A helix lined with both positive and negative side chains poses an awkward problem for a binder. A charge that suits one turn may be repelled at the next, and any polar group that becomes buried needs a partner to replace the water it loses. Such a helix forms most of the site on our target, a PD(D/E)XK endonuclease domain-containing protein, and the binder is a nanobody.

Target sequence: MAPNKSKAKGNRFEKEIVDTCELHEIKAVRAWGSNGRALGCHEEVDVLIDDKVKVQAKVRKKIPQWLKPSEHVDIQIVKEDRGKLYCIIELNDWIVDYKKKESK

Starting nanobody: EVQLVESGGGLVQAGESLRLSCAASGSISSDNSMGWYRQPPGKQREGVAAILSGGNPIYAESVKGRFAISKANAKNTVYLQMNSLRPEDTAVYYCKVRDDDDVYWGQGTQVTVSS

The two are predicted to dock like this:
Amino acid sequence: MAPNKSKAKGNRFEKEIVDTCELHEIKAVRAWGSNGRALGCHEEVDVLIDDKVKVQAKVRKKIPQWLKPSEHVDIQIVKEDRGKLYCIIELNDWIVDYKKKESK
Amino acid sequence: EVQLVESGGGLVQAGESLRLSCAASGSISSDNSMGWYRQPPGKQREGVAAILSGGNPIYAESVKGRFAISKANAKNTVYLQMNSLRPEDTAVYYCKVRDDDDVYWGQGTQVTVSS
């Protein structure tokens, strides 16, 4: 068990999320102590984007290659056999699309 | 305490290139992120490009394909190669560094692009 290293890695990842949002002039706030209740949200929420988009942040040393969109696709859609459909896209691309949608 | 020294700004004509540099002095961790923001005349400061702590570059849409950000980790220096410059790129360019919870800003360097 190495909770300090895992917490430090997670904290850096949350800061990367904030930095990405801020580059696009989108507000992002990290939950104090990785507890979403500090943001007025469920405790699972790690970052609140634009005062409304609730984000849980997970980082691992590796994720399966087949989960990642390649440069040839816009969206990777995945599911378990009896599960819901999920979308995986690069965060930067999502923020750009989000910003365009919110400007309407 | 970290100090940032920007250089490379100047006056150029549209279509020309400039290369900005920002060197961070002092004690800084290897897990920093570095980037560039700009403030056009009479406008709010806006993001240009950054290299995240994991090494991934990100860009504002207005500069994607024209600007390239790079980082020399051994020198704690971030560079911005600005190609195909346009008059709307005229701004004071600021270096930003995040080191852990600390955020540092440079004093800014003027870039002026004449038509």
């Amino acid at each position: 068990m190495a909770p300090n290293k895992s917490k430090a890695k997670g904290n850096r990842f949350e800061k990367e999320i904030v930095d990405t949002c801020e580059l696009h002039e989108i507000k992002a706030v990290r939950a104090w102590g990785s507890n979403g209740r500090a943001l007025g949200c469920h405790e699972e929420v790690d970052v609140l984007i634009d005062d409304k988009v609730k984000v849980q942040a997970k980082v691992r040393k590796k994720i399966p290659q087949w989960l990642k969109p390649s440069e040839h696709v816009d969206i990777q859609i995945v599911k378990e056999d009896r599960g819901k459909l999920y979308c995986i896209i690069e965060l930067n691309d999502w923020i750009v699309d989000y910003k365009k949608k919110e400007s309407k | 305490e970290v100090q940032l020294v920007e250089s490379g700004g100047g006056l150029v004509q549209a279509g020309e290139s400039l290369r900005l540099s920002c060197a961070a002095s002092g004690s800084i961790s290897s897990d920093n992120s570095m980037g560039w923001y700009r403030q056009p005349p009479g406008k709010q400061r806006e993001g240009v490009a950054a290299i995240l702590s994991g090494g991934n570059p990100i860009y504002a849409e207005s500069v994607k394909g024209r600007f390239a950000i790079s980082k020399a980790n051994a020198k704690n220096t971030v560079y911005l190669q600005m190609n195909s410059l346009r008059p709307e790129d005229t701004a004071v360019y600021y270096c930003k560094v995040r080191d852990d919870d600390d955020v540092y800003w440079g004093q800014g360097t003027q870039v002026t692009v004449s038509s």

Residues are numbered sequentially along each chain, without an antibody numbering scheme. All structures and effects on binding here are computed estimates, plausible but never measured.

At the start, the nanobody's CDR1 meets target Arg12 and Asp19, and CDR2 lies against Glu16, Thr20, Leu23 and Asn92. CDR3 forms salt bridges with target Lys15, Asp19, Glu22 and Arg30, while the framework touches Leu23, Glu25 and Val96. Every substitution is in the nanobody, and each design is compared with its parent, the best design so far.

## Design 1: Ser33Glu

With Ser33Glu, the modelled interface deteriorates. Ser33, in CDR1, hydrogen bonds to target Asp19. Glutamate loses that bond and presses its own negative charge against the aspartate, so repulsion is the likely cause. The starting nanobody remains the parent.

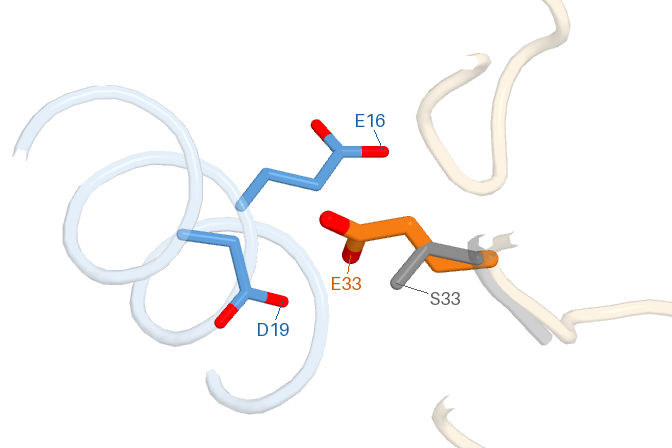
Ser33Glu near target Glu16 and Asp19, with the old side chain gray, the new one orange and target residues blue. Only one of the repeated predictions is pictured each time, with dashes for its possible hydrogen bonds; the text goes by what most predictions agree on, which may be fewer bonds.

## Design 2: Gly54Phe

Gly54Phe is predicted to improve binding. Glycine at this CDR2 position offers only a backbone hydrogen bond to target Glu16. Phenylalanine keeps it and packs against target Lys9, Arg12, Phe13 and Glu16, while neighbouring binder Ser53 gains backbone hydrogen bonds to Arg12 and Glu16. Long charged side chains have nonpolar stems, and together with Phe13 these probably make a good seat for a ring. This design becomes the parent.

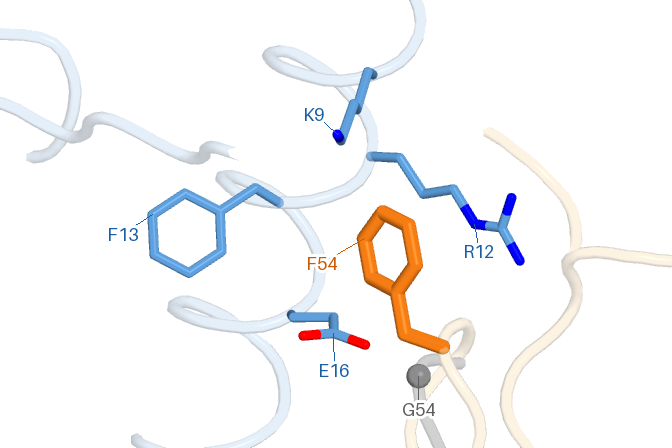
Gly54Phe with target Lys9, Arg12, Phe13 and Glu16.

## Design 3: Lys96Asn

Computed binding goes down with Lys96Asn. The CDR3 lysine forms a salt bridge with target Glu22, whereas the short, neutral asparagine finds no lasting partner. Binder Arg98 now packs against Glu22, but framework Tyr37 loses its contact there and its hydrogen bond to the target Leu23 backbone, and Ser53 loses a bond to Arg12. The cost may lie in this wider loosening.

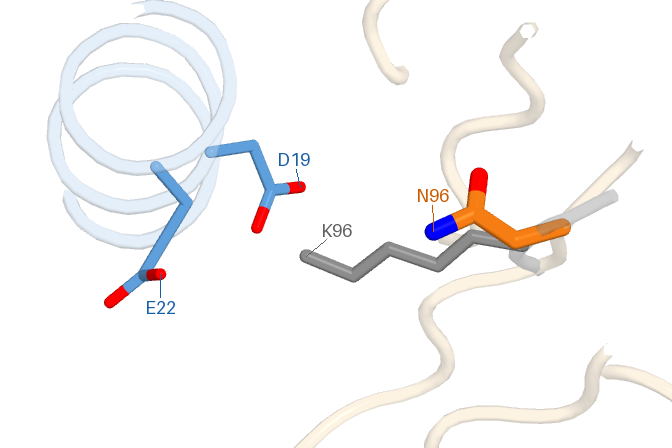
Lys96Asn with target Asp19 and Glu22.

## Design 4: Ser53Arg

Ser53Arg is predicted to impair binding severely. In the parent, this CDR2 serine hydrogen bonds to target Arg12 and Glu16 through both backbone and side chain. Arginine holds no stable contact, and binder Phe54 and Tyr37 lose contacts too. Although Glu16 might seem an inviting partner, a long cation probably sits badly so near Arg12.

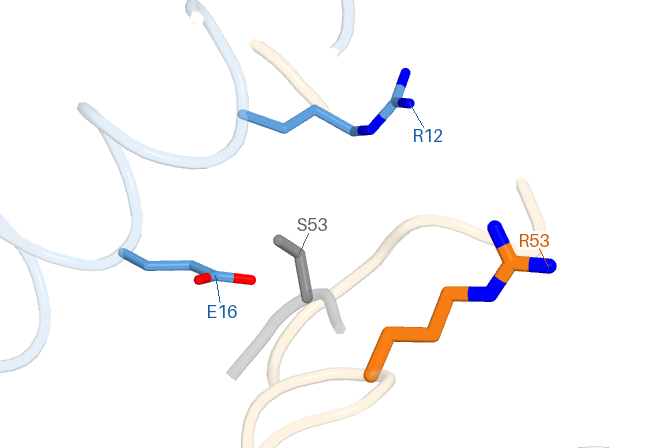
Ser53Arg with target Arg12 and Glu16.

## Design 5: Ala50Trp/Lys96His

The modelled interface deteriorates sharply with Ala50Trp/Lys96His. In the parent, CDR2 Ala50 just grazes target Leu23, and Lys96 pairs with Glu22. The variant cannot be placed reliably on the target. Tryptophan may be too large for the alanine's space, but this design alone cannot separate the two substitutions.

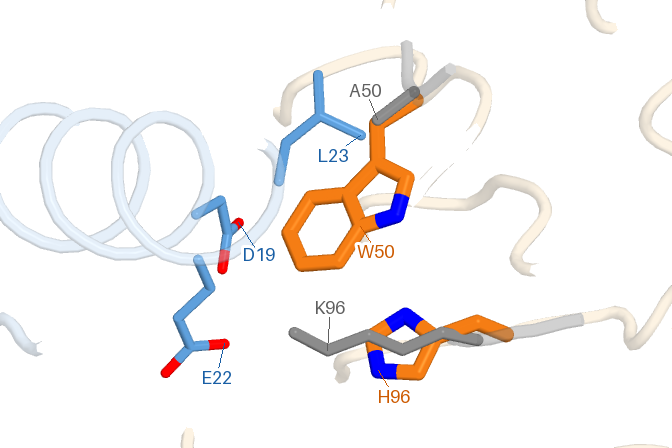
Ala50Trp/Lys96His with target Asp19, Glu22 and Leu23.

## Design 6: Ser33Gly/Leu52Gln

With Ser33Gly/Leu52Gln, computed binding falls steeply. Glycine removes the hydroxyl that bonds to target Asp19, and glutamine puts a polar amide where CDR2 Leu52 rests on target Glu16. No trustworthy arrangement of the complex emerges, and either loss, or both, could be responsible.

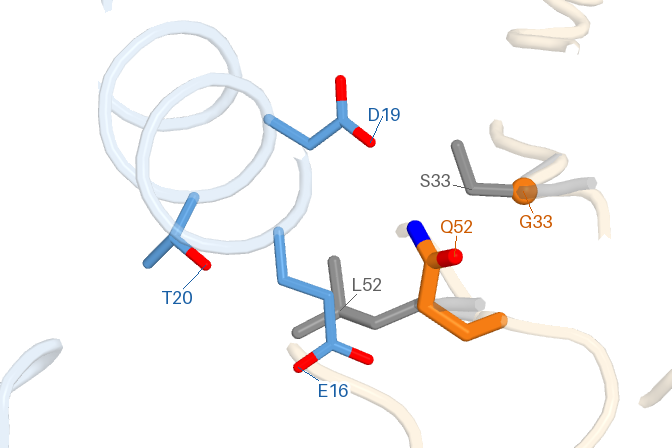
Ser33Gly/Leu52Gln laid onto the parent's pose, with target Glu16, Asp19 and Thr20.

## Design 7: Phe54Gln/Ile58Gln

Phe54Gln/Ile58Gln greatly impairs predicted binding. Of the ring's former partners, Gln54 packs only against target Arg12. In CDR2, Ile58 lies against target Thr20, Leu23 and Asn92, and glutamine trades that packing for a hydrogen bond to Asn92. Binder Ser53 also loses its bonds to Arg12. The new polar contact seems a poor return for the nonpolar contact surrendered at the two positions.

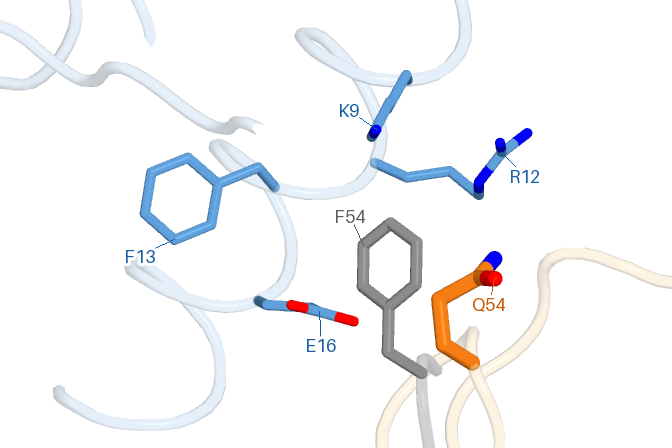
Phe54Gln with target Lys9, Arg12, Phe13 and Glu16.

## Design 8: Leu52His

Leu52His sends computed binding far down. Leucine packs against target Glu16, but histidine leans on Arg12 instead. Binder Ser53 loses its backbone bond to Arg12, and Tyr37 loses its Glu22 contact and its bond to Leu23. Because this substitution stands alone, it shows that position 52 is sensitive, perhaps because leucine's shape helps seat the whole nanobody.

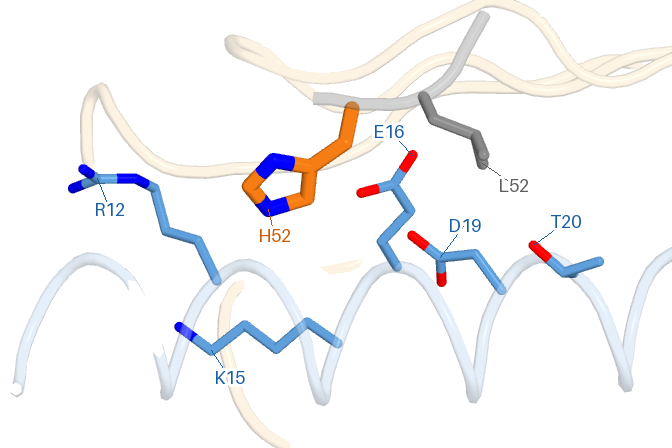
Leu52His with target Arg12, Lys15, Glu16, Asp19 and Thr20.

## Design 9: Ser53Phe

Ser53Phe leaves predicted binding about the same. The ring gives up most of serine's hydrogen bonding, keeps the backbone bond to target Glu16, and packs against Arg12, Lys15 and Glu16. Elsewhere, binder Asp31, Glu61 and Arg98 lose packing on target Arg12, Val96 and Asp19, respectively. Gains and losses appear to cancel, so bulk alone is unlikely to explain the result with arginine. The parent keeps Ser53.

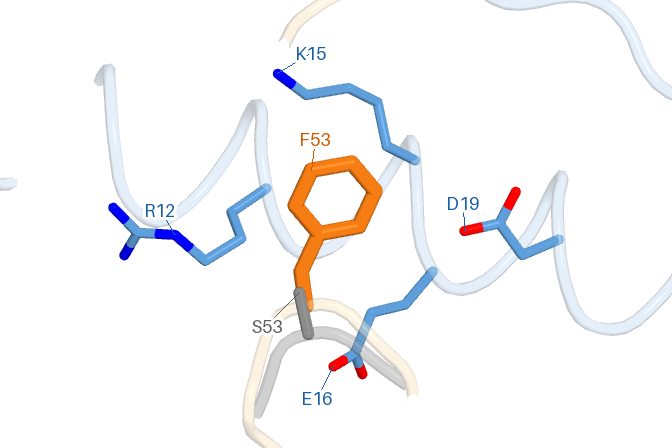
Ser53Phe with target Arg12, Lys15, Glu16 and Asp19.

## Design 10: Ser33Glu/Leu52Val

Under Ser33Glu/Leu52Val, the modelled interface deteriorates badly. Glutamate again replaces the serine that bonds to target Asp19, and the shorter valine may not reach Glu16 as leucine does. The complex has no dependable pose. Ser33Glu was already unfavorable in the starting nanobody, so valine's own share is uncertain.

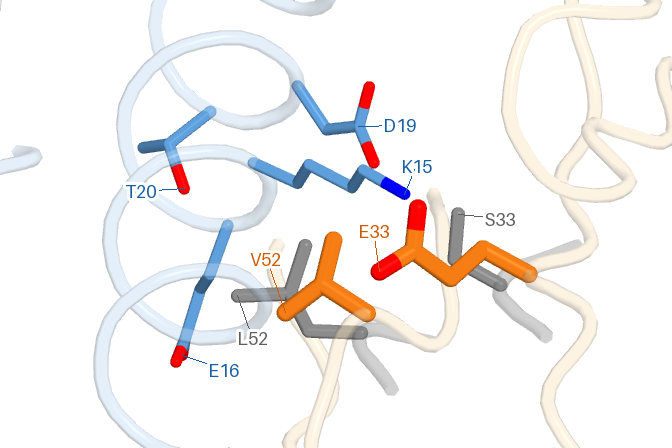
Ser33Glu/Leu52Val with target Lys15, Glu16, Asp19 and Thr20.

## Design 11: Arg98Leu

A large drop in computed binding follows Arg98Leu. This CDR3 arginine packs against target Lys15 and Asp19 and forms salt bridges with Asp19 and Glu22. Leucine has neither the charge nor the reach, and the nanobody's placement becomes uncertain. Arg98 therefore looks like an anchor on the acidic part of the helix.

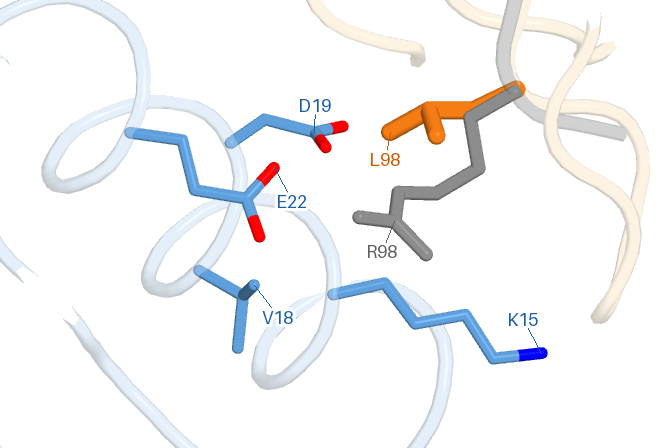
Arg98Leu laid onto the parent's pose, with target Lys15, Val18, Asp19 and Glu22.

## Design 12: Ser53Val/Asp101Asn

Ser53Val/Asp101Asn is predicted to impair binding. Valine replaces serine's hydrogen bonds with packing on target Arg12 alone. In CDR3, Asp101 forms salt bridges with target Lys15 and Arg30, whereas neutral asparagine manages only a hydrogen bond to Arg30. Binder Phe54 also loses its backbone bond to Glu16. Both substitutions remove polar interactions, and either could account for the decline.

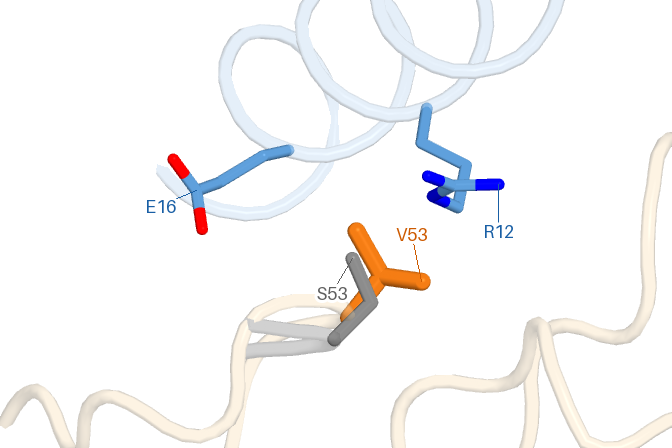
Ser53Val with target Arg12 and Glu16.

## Design 13: Asp100Glu

With Asp100Glu, computed binding holds roughly steady. Either acid at this CDR3 position forms a salt bridge with target Lys15, whose flexibility presumably accommodates the extra methylene. Binder Ser53 gains packing on Glu16, to no evident benefit, and Asp100 stays.

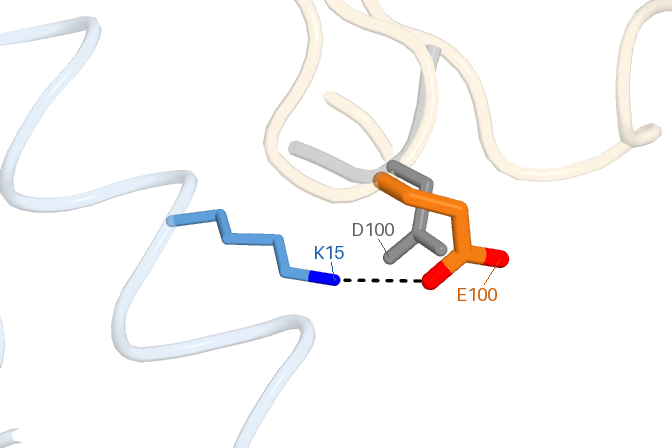
Asp100Glu with target Lys15.

## Design 14: Ser33Gly/Phe54Thr

The modelled interface deteriorates greatly with Ser33Gly/Phe54Thr. Gly33 merely brushes target Asp19, with no hydrogen bond. Thr54 keeps contact with Arg12 and Glu16 and adds a side-chain hydrogen bond to Glu16, but no longer reaches Lys9 or Phe13. Binder Tyr37, Ser53 and Arg98 lose contacts as well. As in design 7, a new hydrogen bond does not rescue a pair of substitutions that removes the ring.

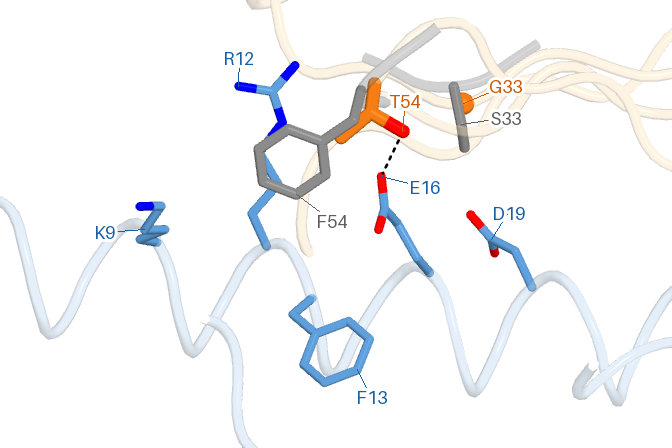
Ser33Gly/Phe54Thr with target Lys9, Arg12, Phe13, Glu16 and Asp19.

## Design 15: Lys96His

Lys96His makes little difference to predicted binding. Histidine has no persistent target contact, and both the lysine's salt bridge to target Glu22 and that of binder Arg98 disappear. The contacts do not readily explain why this is tolerated. Losing the lysine's bridge cannot be the whole story for Lys96Asn, and Ala50Trp becomes the likelier cause of the decline in design 5. The parent is unchanged.

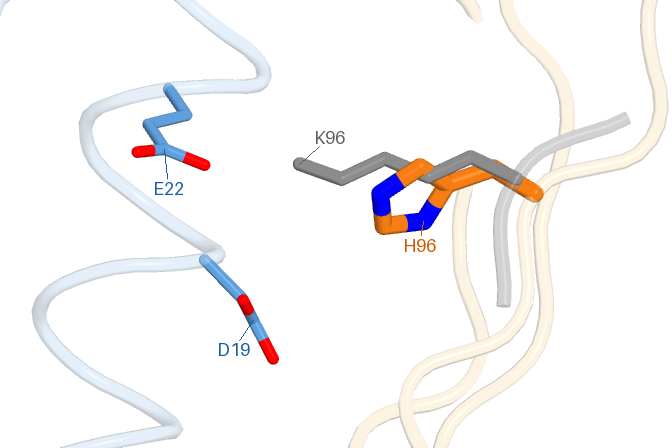
Lys96His with target Asp19 and Glu22.

## Design 16: Phe54Trp/Lys96Arg

Computed binding goes up with Phe54Trp/Lys96Arg. Tryptophan lays a larger ring against target Lys9, Arg12, Phe13 and Glu16 and retains the backbone bond to Glu16. Arg96 forms salt bridges with both Asp19 and Glu22, where lysine reached only Glu22, although binder Arg98 gives up its own bridge to Glu22. Broader packing and rearranged charge pairing could each help, and neither substitution is tested alone. Both are kept.

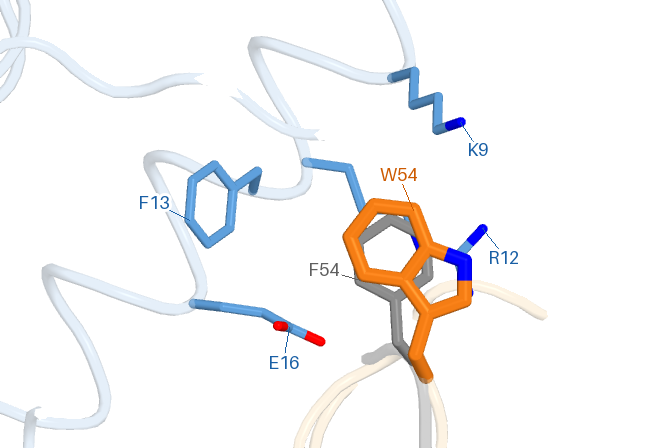
Phe54Trp with target Lys9, Arg12, Phe13 and Glu16.

## What the target asks of a binder

Design 16 is the best overall. It differs from the start by Gly54Trp/Lys96Arg, and its interface is modelled with confidence and predicted to bind better.

Final nanobody: EVQLVESGGGLVQAGESLRLSCAASGSISSDNSMGWYRQPPGKQREGVAAILSWGNPIYAESVKGRFAISKANAKNTVYLQMNSLRPEDTAVYYCRVRDDDDVYWGQGTQVTVSS

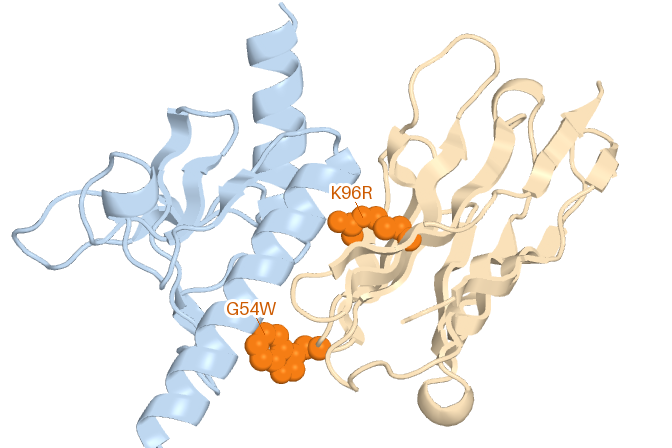
The whole final complex, with the target pale blue, the binder pale orange and the side chains that differ from the start as orange spheres.

The predictions favor an aromatic ring at binder position 54, lying over target Lys9, Arg12, Phe13 and Glu16. Nearby, they favor keeping Leu52 against Glu16 and, less certainly, Ile58 against Thr20 and Leu23. Position 53 accepts serine's hydrogen bonds or phenylalanine's packing.

The favored charges follow the target's pattern. Arg98 faces Asp19, and the best design adds Arg96 across Asp19 and Glu22, although histidine is tolerated in place of lysine there. Acids at 100 and 101 face target Lys15 and Arg30, with either aspartate or glutamate serving at 100. Ser33 gives Asp19 a small, neutral hydrogen-bond donor.

The predictions argue against an acid at 33, arginine at 53, histidine at 52, asparagine at 96 and leucine at 98. On the weaker evidence of paired substitutions, they also discourage bulk at 50 and trading the packing at 54 or 58 for a polar side chain.